The target is a DUF6879 domain-containing protein from Amycolatopsis.

Target sequence: MQQVEESEEAGSELSSPTEYLDLMSFKRTSFRLQLLQTYRVRSERAAFEQFIREGTYDVPLDDPRLARQREHLCGGRVLQRVQVVVPPVSDYLRFSFGYFRHFAEAGEDIRILEASRYSAIGLPDHDFVLLDDEVVIKLRHSSEDGQPTSREPLVNVDVAKFRGYRDRALEAAIPFDEYVARLSN

Starting minibinder sequence: RIVLEFNPDEEPDDDEEESMLKLAVALVKIIKKLGLPEAKERIQKAFEEFKKENGNEPFTLRLD

A model of the two together, with the target as the first chain:
Amino acid sequence: MQQVEESEEAGSELSSPTEYLDLMSFKRTSFRLQLLQTYRVRSERAAFEQFIREGTYDVPLDDPRLARQREHLCGGRVLQRVQVVVPPVSDYLRFSFGYFRHFAEAGEDIRILEASRYSAIGLPDHDFVLLDDEVVIKLRHSSEDGQPTSREPLVNVDVAKFRGYRDRALEAAIPFDEYVARLSN
Amino acid sequence: RIVLEFNPDEEPDDDEEESMLKLAVALVKIIKKLGLPEAKERIQKAFEEFKKENGNEPFTLRLD
């Protein structure tokens, strides 16, 4: 299998089934809208149980999720995320904010959108990612427990509509550090 | 329409979600280049080989 250049040309002439796994999912920018107050993630289970038991969880500096995020940020890439919050902040989100603090410190643009604002600005009722301003993937989860159910890449989509969703979400949300500072007070 | 579905009896981890995202991006790129009718067979082949690499039980592909 060849390097990145051949992967782009081989996109129309597949040379290896694993060639796509060697690619970054995006080259420049990633935006993610997150609507749920709980997400069910197997790798978080033990850490979340500790958080529930003890009230805190200190994210290890060598945590694989931190390492993956650093890889995504390499090369000047931009990562953006808007998390909708329905007050009062859920236990899962309080746990997840420990990760968000590290992600934001590393350079991810994480913002919080309060549910009343979300309701007012015409955003979709599902999670999605918008990659490189061009690729939209709809993300579905169980409304009951936040377990992932599907990923749907949108082929014949009006991408400008989703760029609008991203821009509205970012404009209406506040920086994560500012939101957390308000909770402490 | 392309939908990558998790097995409802399995809870995916971060690596499986990341791999599925990479596959979803690759499928969009194939379809943009070839058009969906011509891409169908290559997408199905790519997905079957993806399953072999990543464990075939957690995922299904639906093409419409």

All structures and binding effects described here were predicted by computation, and none was measured in an experiment.

## Mutant 1: M20A and K32R

Basically, M20A with K32R pushed predicted binding upward. On the binder's first helix, Lys32 had only grazed the target's Glu134 and Val135, whereas Arg32 hydrogen-bonded to the Glu134 backbone, plausibly helped by its longer reach. The smaller Ala20 still lay against the target's Arg151, as Met20 had. Either replacement could have supplied the gain, and both were carried forward in the new running best.

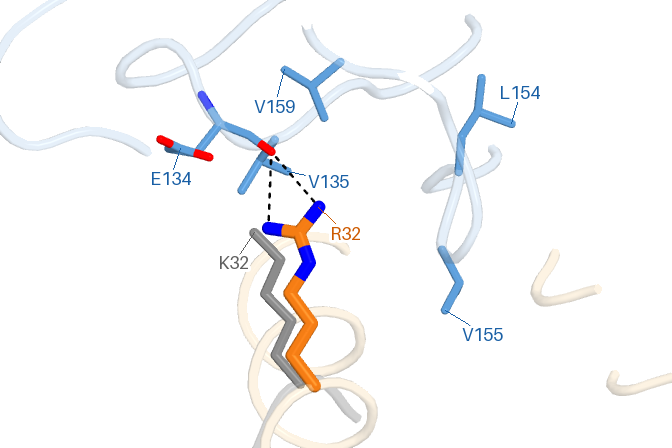
K32R near the target's Glu134 and Val135, with the old side chain gray, the new one orange and target residues blue. Throughout, dashed lines are the polar contacts of just the one model drawn; the discussion ignores those that don't recur across predictions.

## Mutant 2: D13F and V25L

Annotation for D13F with V25L: predicted to be affinity-neutral. In the binder's loop, Phe13 rested against the target's Arg42 and Ser43 but gave up Asp13's salt bridge to Arg42. On the first helix, Leu25 kept its contact with target Ser25 and also reached the hydrophobic Phe26, Leu131 and Val135. Added packing may have offset lost charge pairing, or neither mattered much. The running best was unchanged.

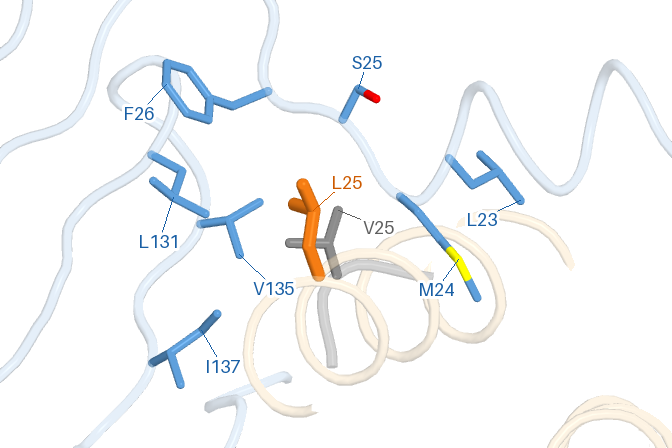
V25L among the target's Ser25, Phe26, Leu131 and Val135.

## Mutant 3: A24T and F50M

The A24T and F50M changes together hurt predicted binding. The binder's Ala24 had sat against the target's Ile137 and Pro153. Thr24 touched Arg151 as well, but brought a polar, branched side chain that suits helices less well. On the second helix, Met50 met target Pro17 instead of Leu21, which Phe50 had covered. Crowding at one site or lost aromatic packing at the other could explain the decline, and neither replacement was kept.

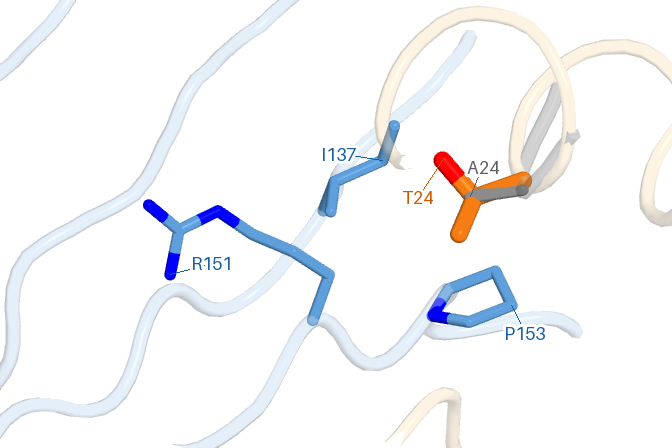
A24T beside the target's Ile137, Arg151 and Pro153.

## Mutant 4: R42V and E53L

If the binder took on R42V and E53L, its engagement with the target was expected to be preserved. Both sites lay on the second helix. Binder Arg42 had only brushed the target's Ser12 and Leu14, while Val42 settled against Tyr20. Binder Glu53 had faintly touched target Thr18, and Leu53 found no lasting partner. These positions seemed peripheral, and the running best stood.

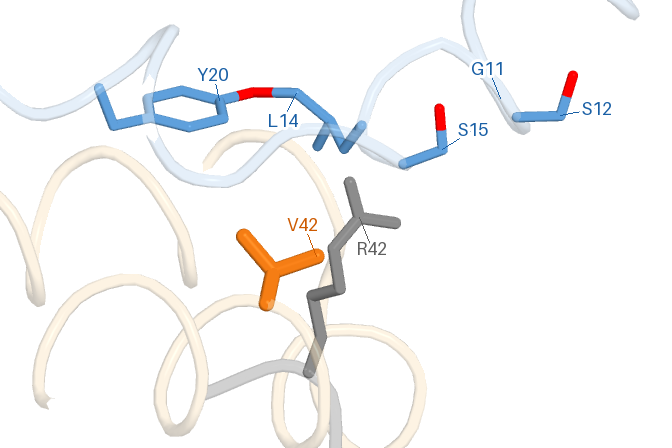
R42V near the target's Ser12, Leu14 and Tyr20.

## Mutant 5: L4I and E49M

Basically, L4I with E49M left predicted binding about where it was. On the binder's first strand, Ile4 retained Leu4's backbone hydrogen bond to the target's Arg151, a bond that needs no particular side chain. On the second helix, Met49 merely skimmed the target around Ser16, much as Glu49 had. Neither replacement was carried forward.

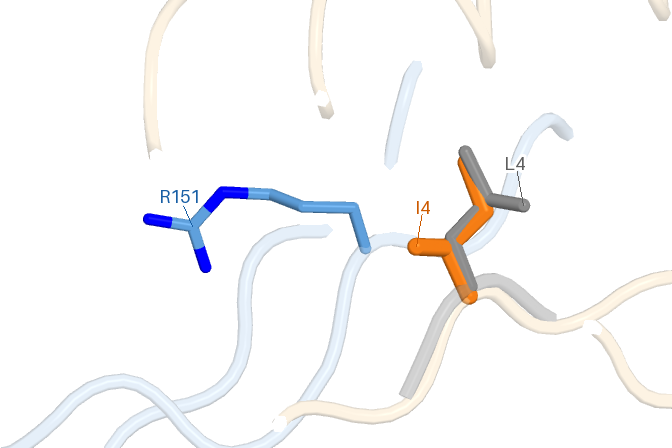
L4I next to the target's Arg151.

## Mutant 6: K33W and L34V

Annotation for K33W with L34V: predicted to be affinity-reducing. In the running best, Lys33 on the first helix formed a salt bridge with the target's Glu13. The uncharged Trp33 leaned on target Ser15 instead. Binder position 34 had no persistent target contact as leucine or valine. The lost charge pair was the more visible explanation, although valine might also have weakened the helix. Both replacements were dropped.

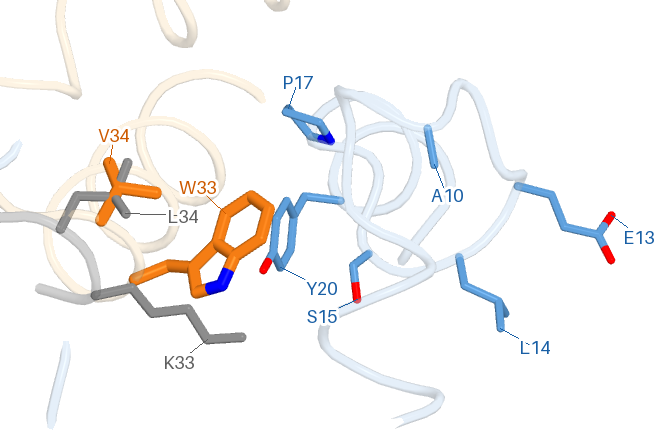
K33W and L34V, shown with the target's Glu13, Ser15 and Tyr20.

## Mutant 7: A24W and K33D

The A24W and K33D changes were predicted to hurt binding severely. Trp24 placed a large ring against the target's Ile137, Arg151 and Pro153, where alanine had sufficed. Asp33 lost the salt bridge to target Glu13 and carried the same charge as that former partner. Farther away, the binder's Pro12 lost its backbone hydrogen bond to target Arg42. With mutants 3 and 6, this suggested a need for a small residue at 24 and a positive one at 33, though neither was tested alone. The running best remained.

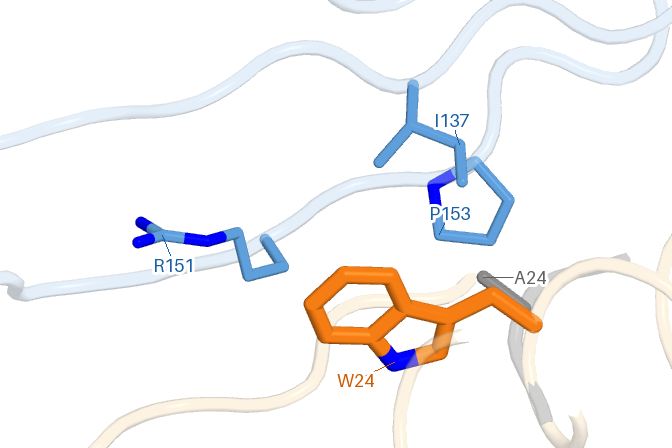
A24W against the target's Ile137, Arg151 and Pro153.

## Mutant 8: R1Y and R32Y

If the binder took on R1Y and R32Y, its engagement with the target was expected to be greatly impaired. At the start of the first strand, Tyr1 still touched the target's Glu152 but could not reproduce arginine's salt bridge. Tyr32 lost the hydrogen bond to the target's Glu134 backbone and made only glancing contacts nearby. The rings apparently could not substitute for these polar links, and the mutant was discarded.

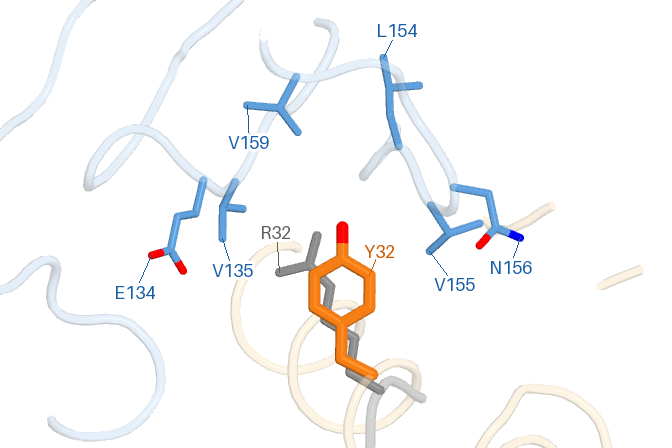
R32Y near the target's Glu134, Leu154, Val155 and Asn156.

## Mutant 9: D13N and E18P

Basically, D13N with E18P pushed predicted binding sharply downward. Asn13 stayed against the target's Arg42 without the salt bridge, a loss that mutant 2 had tolerated. The binder's Glu18 had made little contact, and Pro18 only grazed target Arg68. Proline, however, lacks the backbone hydrogen that a helix needs, so distortion of the first helix was a likely cause. Binder Glu11 also lost its hydrogen bonds to target Arg42. Neither replacement was kept.

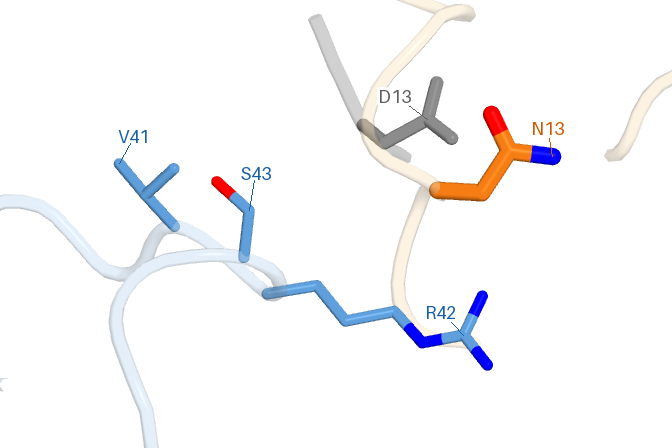
D13N beside the target's Val41, Arg42 and Ser43.

## Mutant 10: D13E and L23E

Annotation for D13E with L23E: affinity-reducing, by prediction. The binder's Glu13 preserved the salt bridge to target Arg42. On the first helix, Leu23 had hardly reached target Leu21, whereas Glu23 hydrogen-bonded to Tyr20 and touched Met24. These contacts did not explain the decline. Burying a charge at position 23 may have been costly, and binder Pro12 again lost its backbone bond to target Arg42. The running best stood.

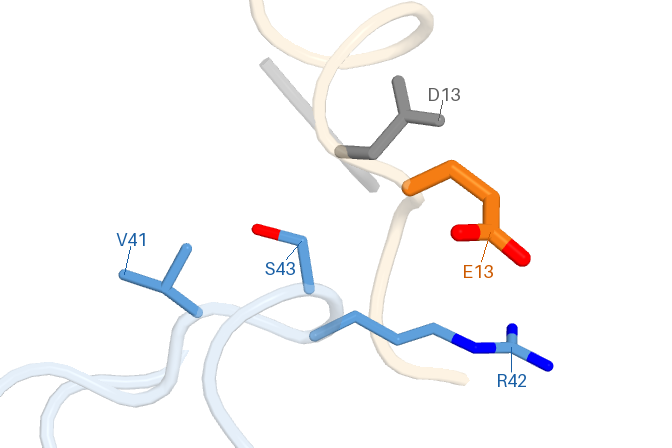
D13E beside the target's Val41, Arg42 and Ser43.

## Mutant 11: L4N and I31E

The L4N and I31E changes hurt predicted binding badly. The binder's Asn4 kept the backbone hydrogen bond to target Arg151, and Glu31, on the first helix, still lay against target Val155. The partners were the same, but polar side chains had replaced hydrophobic ones. Since isoleucine had been tolerated at position 4, lost hydrophobic packing, within the binder or against Val155, was a reasonable inference. Both replacements were dropped.

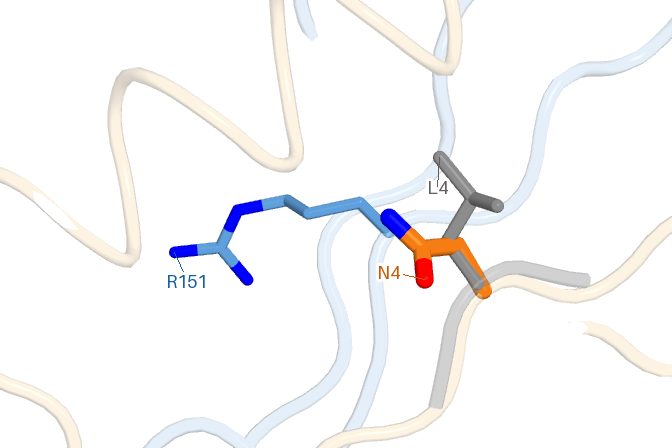
L4N next to the target's Arg151.

## Mutant 12: E11T and L36M

If the binder took on E11T and L36M, its engagement with the target was expected to be enhanced. In the loop, Thr11 surrendered Glu11's salt bridges to the target's Arg40 and Arg45. It kept a backbone hydrogen bond to Arg42 and added a hydrogen bond to Gln147, so a short polar residue seemed to fit here. Position 36, on the binder's second helix, had no stable target contact before or after, though an indirect effect was possible. Both replacements entered the new running best.

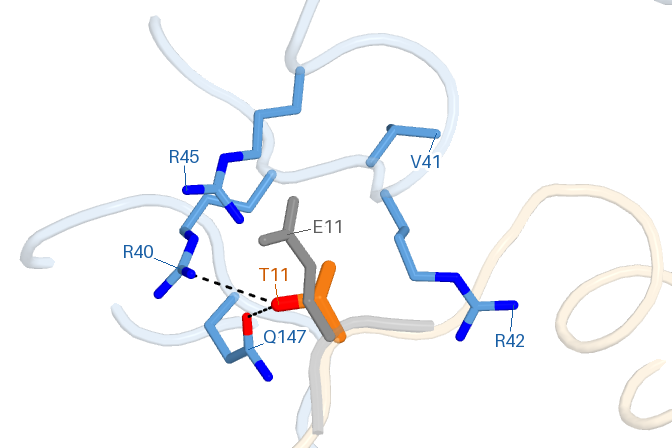
E11T among the target's Arg40, Val41, Arg42, Arg45 and Gln147.

## Mutant 13: R32N and F50V

Basically, R32N with F50V moved predicted binding downward. The shorter Asn32 lost the hydrogen bond to the target's Glu134 backbone and only brushed Asn156. Val50 touched target Pro17 in place of Leu21, as Met50 had. Both losses echoed earlier declines and were consistent with a preference for Arg32 and Phe50 in the binder, without separating their effects. The running best was retained.

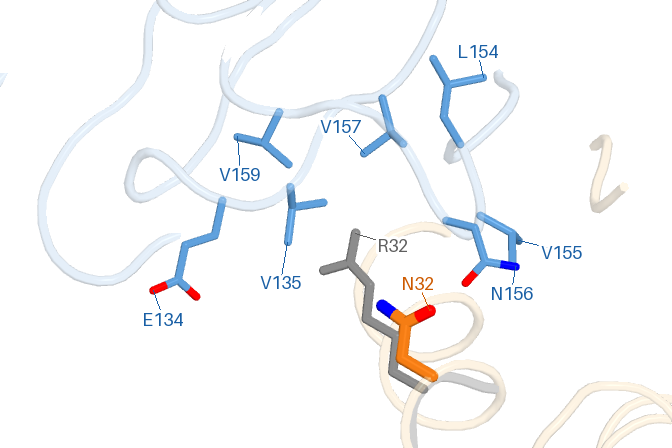
R32N near the target's Glu134, Val155 and Asn156.

## Mutant 14: D13T and N54H

Annotation for D13T with N54H: expected to be affinity-neutral. Thr13 lost the salt bridge to the target's Arg42 and scarcely touched it. On the second helix, His54 gave up Asn54's faint contact with target Leu21. As in mutant 2, the charge at binder position 13 appeared dispensable. Neither replacement was adopted.

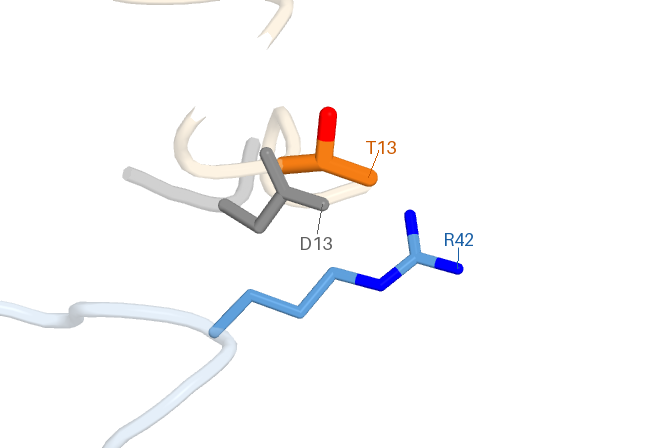
D13T beside the target's Arg42.

## Mutant 15: T11E and E18N

The T11E and E18N changes were about neutral for predicted binding. Restoring the binder's Glu11 recovered a salt bridge to target Arg40 but removed threonine's hydrogen bond to Gln147. Asn18 traded Glu18's hydrogen bond to target Ser25 for contact with Arg68. Position 11 therefore seemed to accept either residue, which cautioned against crediting threonine alone for mutant 12. The running best was unchanged.

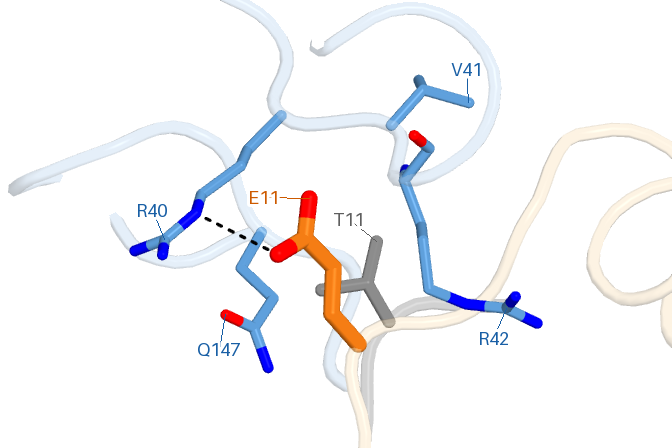
T11E among the target's Arg40, Val41, Arg42 and Gln147.

## Mutant 16: E49D and N54E

If the binder took on E49D and N54E, its engagement with the target was expected to stay much the same. Before and after, binder position 49 only skimmed target Pro17, and position 54 only skimmed Leu21. These second-helix sites probably lay too far out to matter, and neither replacement was kept.

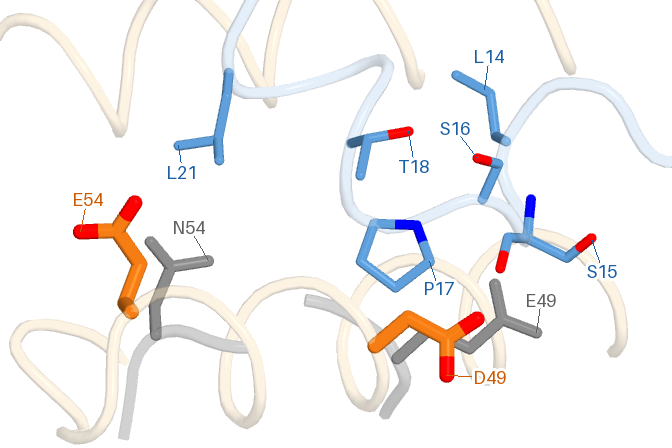
E49D and N54E near the target's Pro17, Thr18 and Leu21.

## What the predictions favored

The best design overall was mutant 12, which carried E11T, M20A, K32R and L36M. It was predicted to bind better than the starting design, with a confidently modelled interface.

Final sequence: RIVLEFNPDETPDDDEEESALKLAVALVKIIRKLGMPEAKERIQKAFEEFKKENGNEPFTLRLD

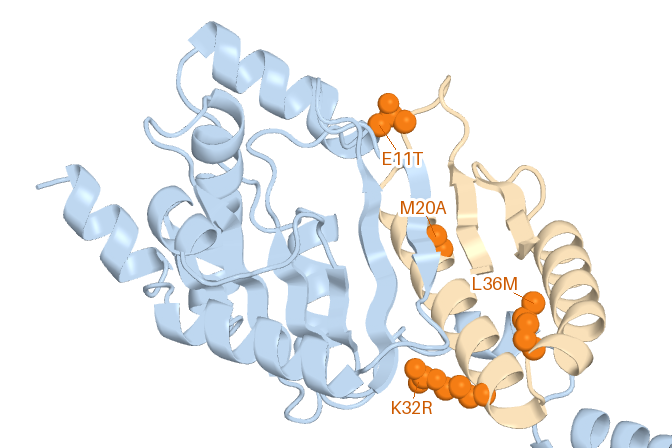
The final complex, with the target pale blue, the binder pale orange and side chains that differ from the start as orange spheres.

Because replacements came in pairs, preferences at single positions remained inferences. The modelled interface rested on backbone pairing of binder Leu4 and Phe6 with target Arg151 and Thr149, and of binder Pro12 with target Arg42. The binder's acidic residues 13 to 17 met the target's Arg42, Arg65, Arg68 and Arg151, although Asp13 seemed replaceable.

The predictions favored positive side chains at binder positions 1, 32 and 33, facing the target's Glu152, Glu134 backbone and Glu13. They favored a small Ala24 against target Ile137 and Pro153, hydrophobic residues at 4 and 31, and Phe50 against target Leu21. Threonine or glutamate served at binder position 11, while 42, 49, 53 and 54 tolerated the changes tried. The predictions argued against proline within the first helix, extra bulk at 24, acidic residues at 23, 31 or 33, and trading the positive side chains for aromatic rings.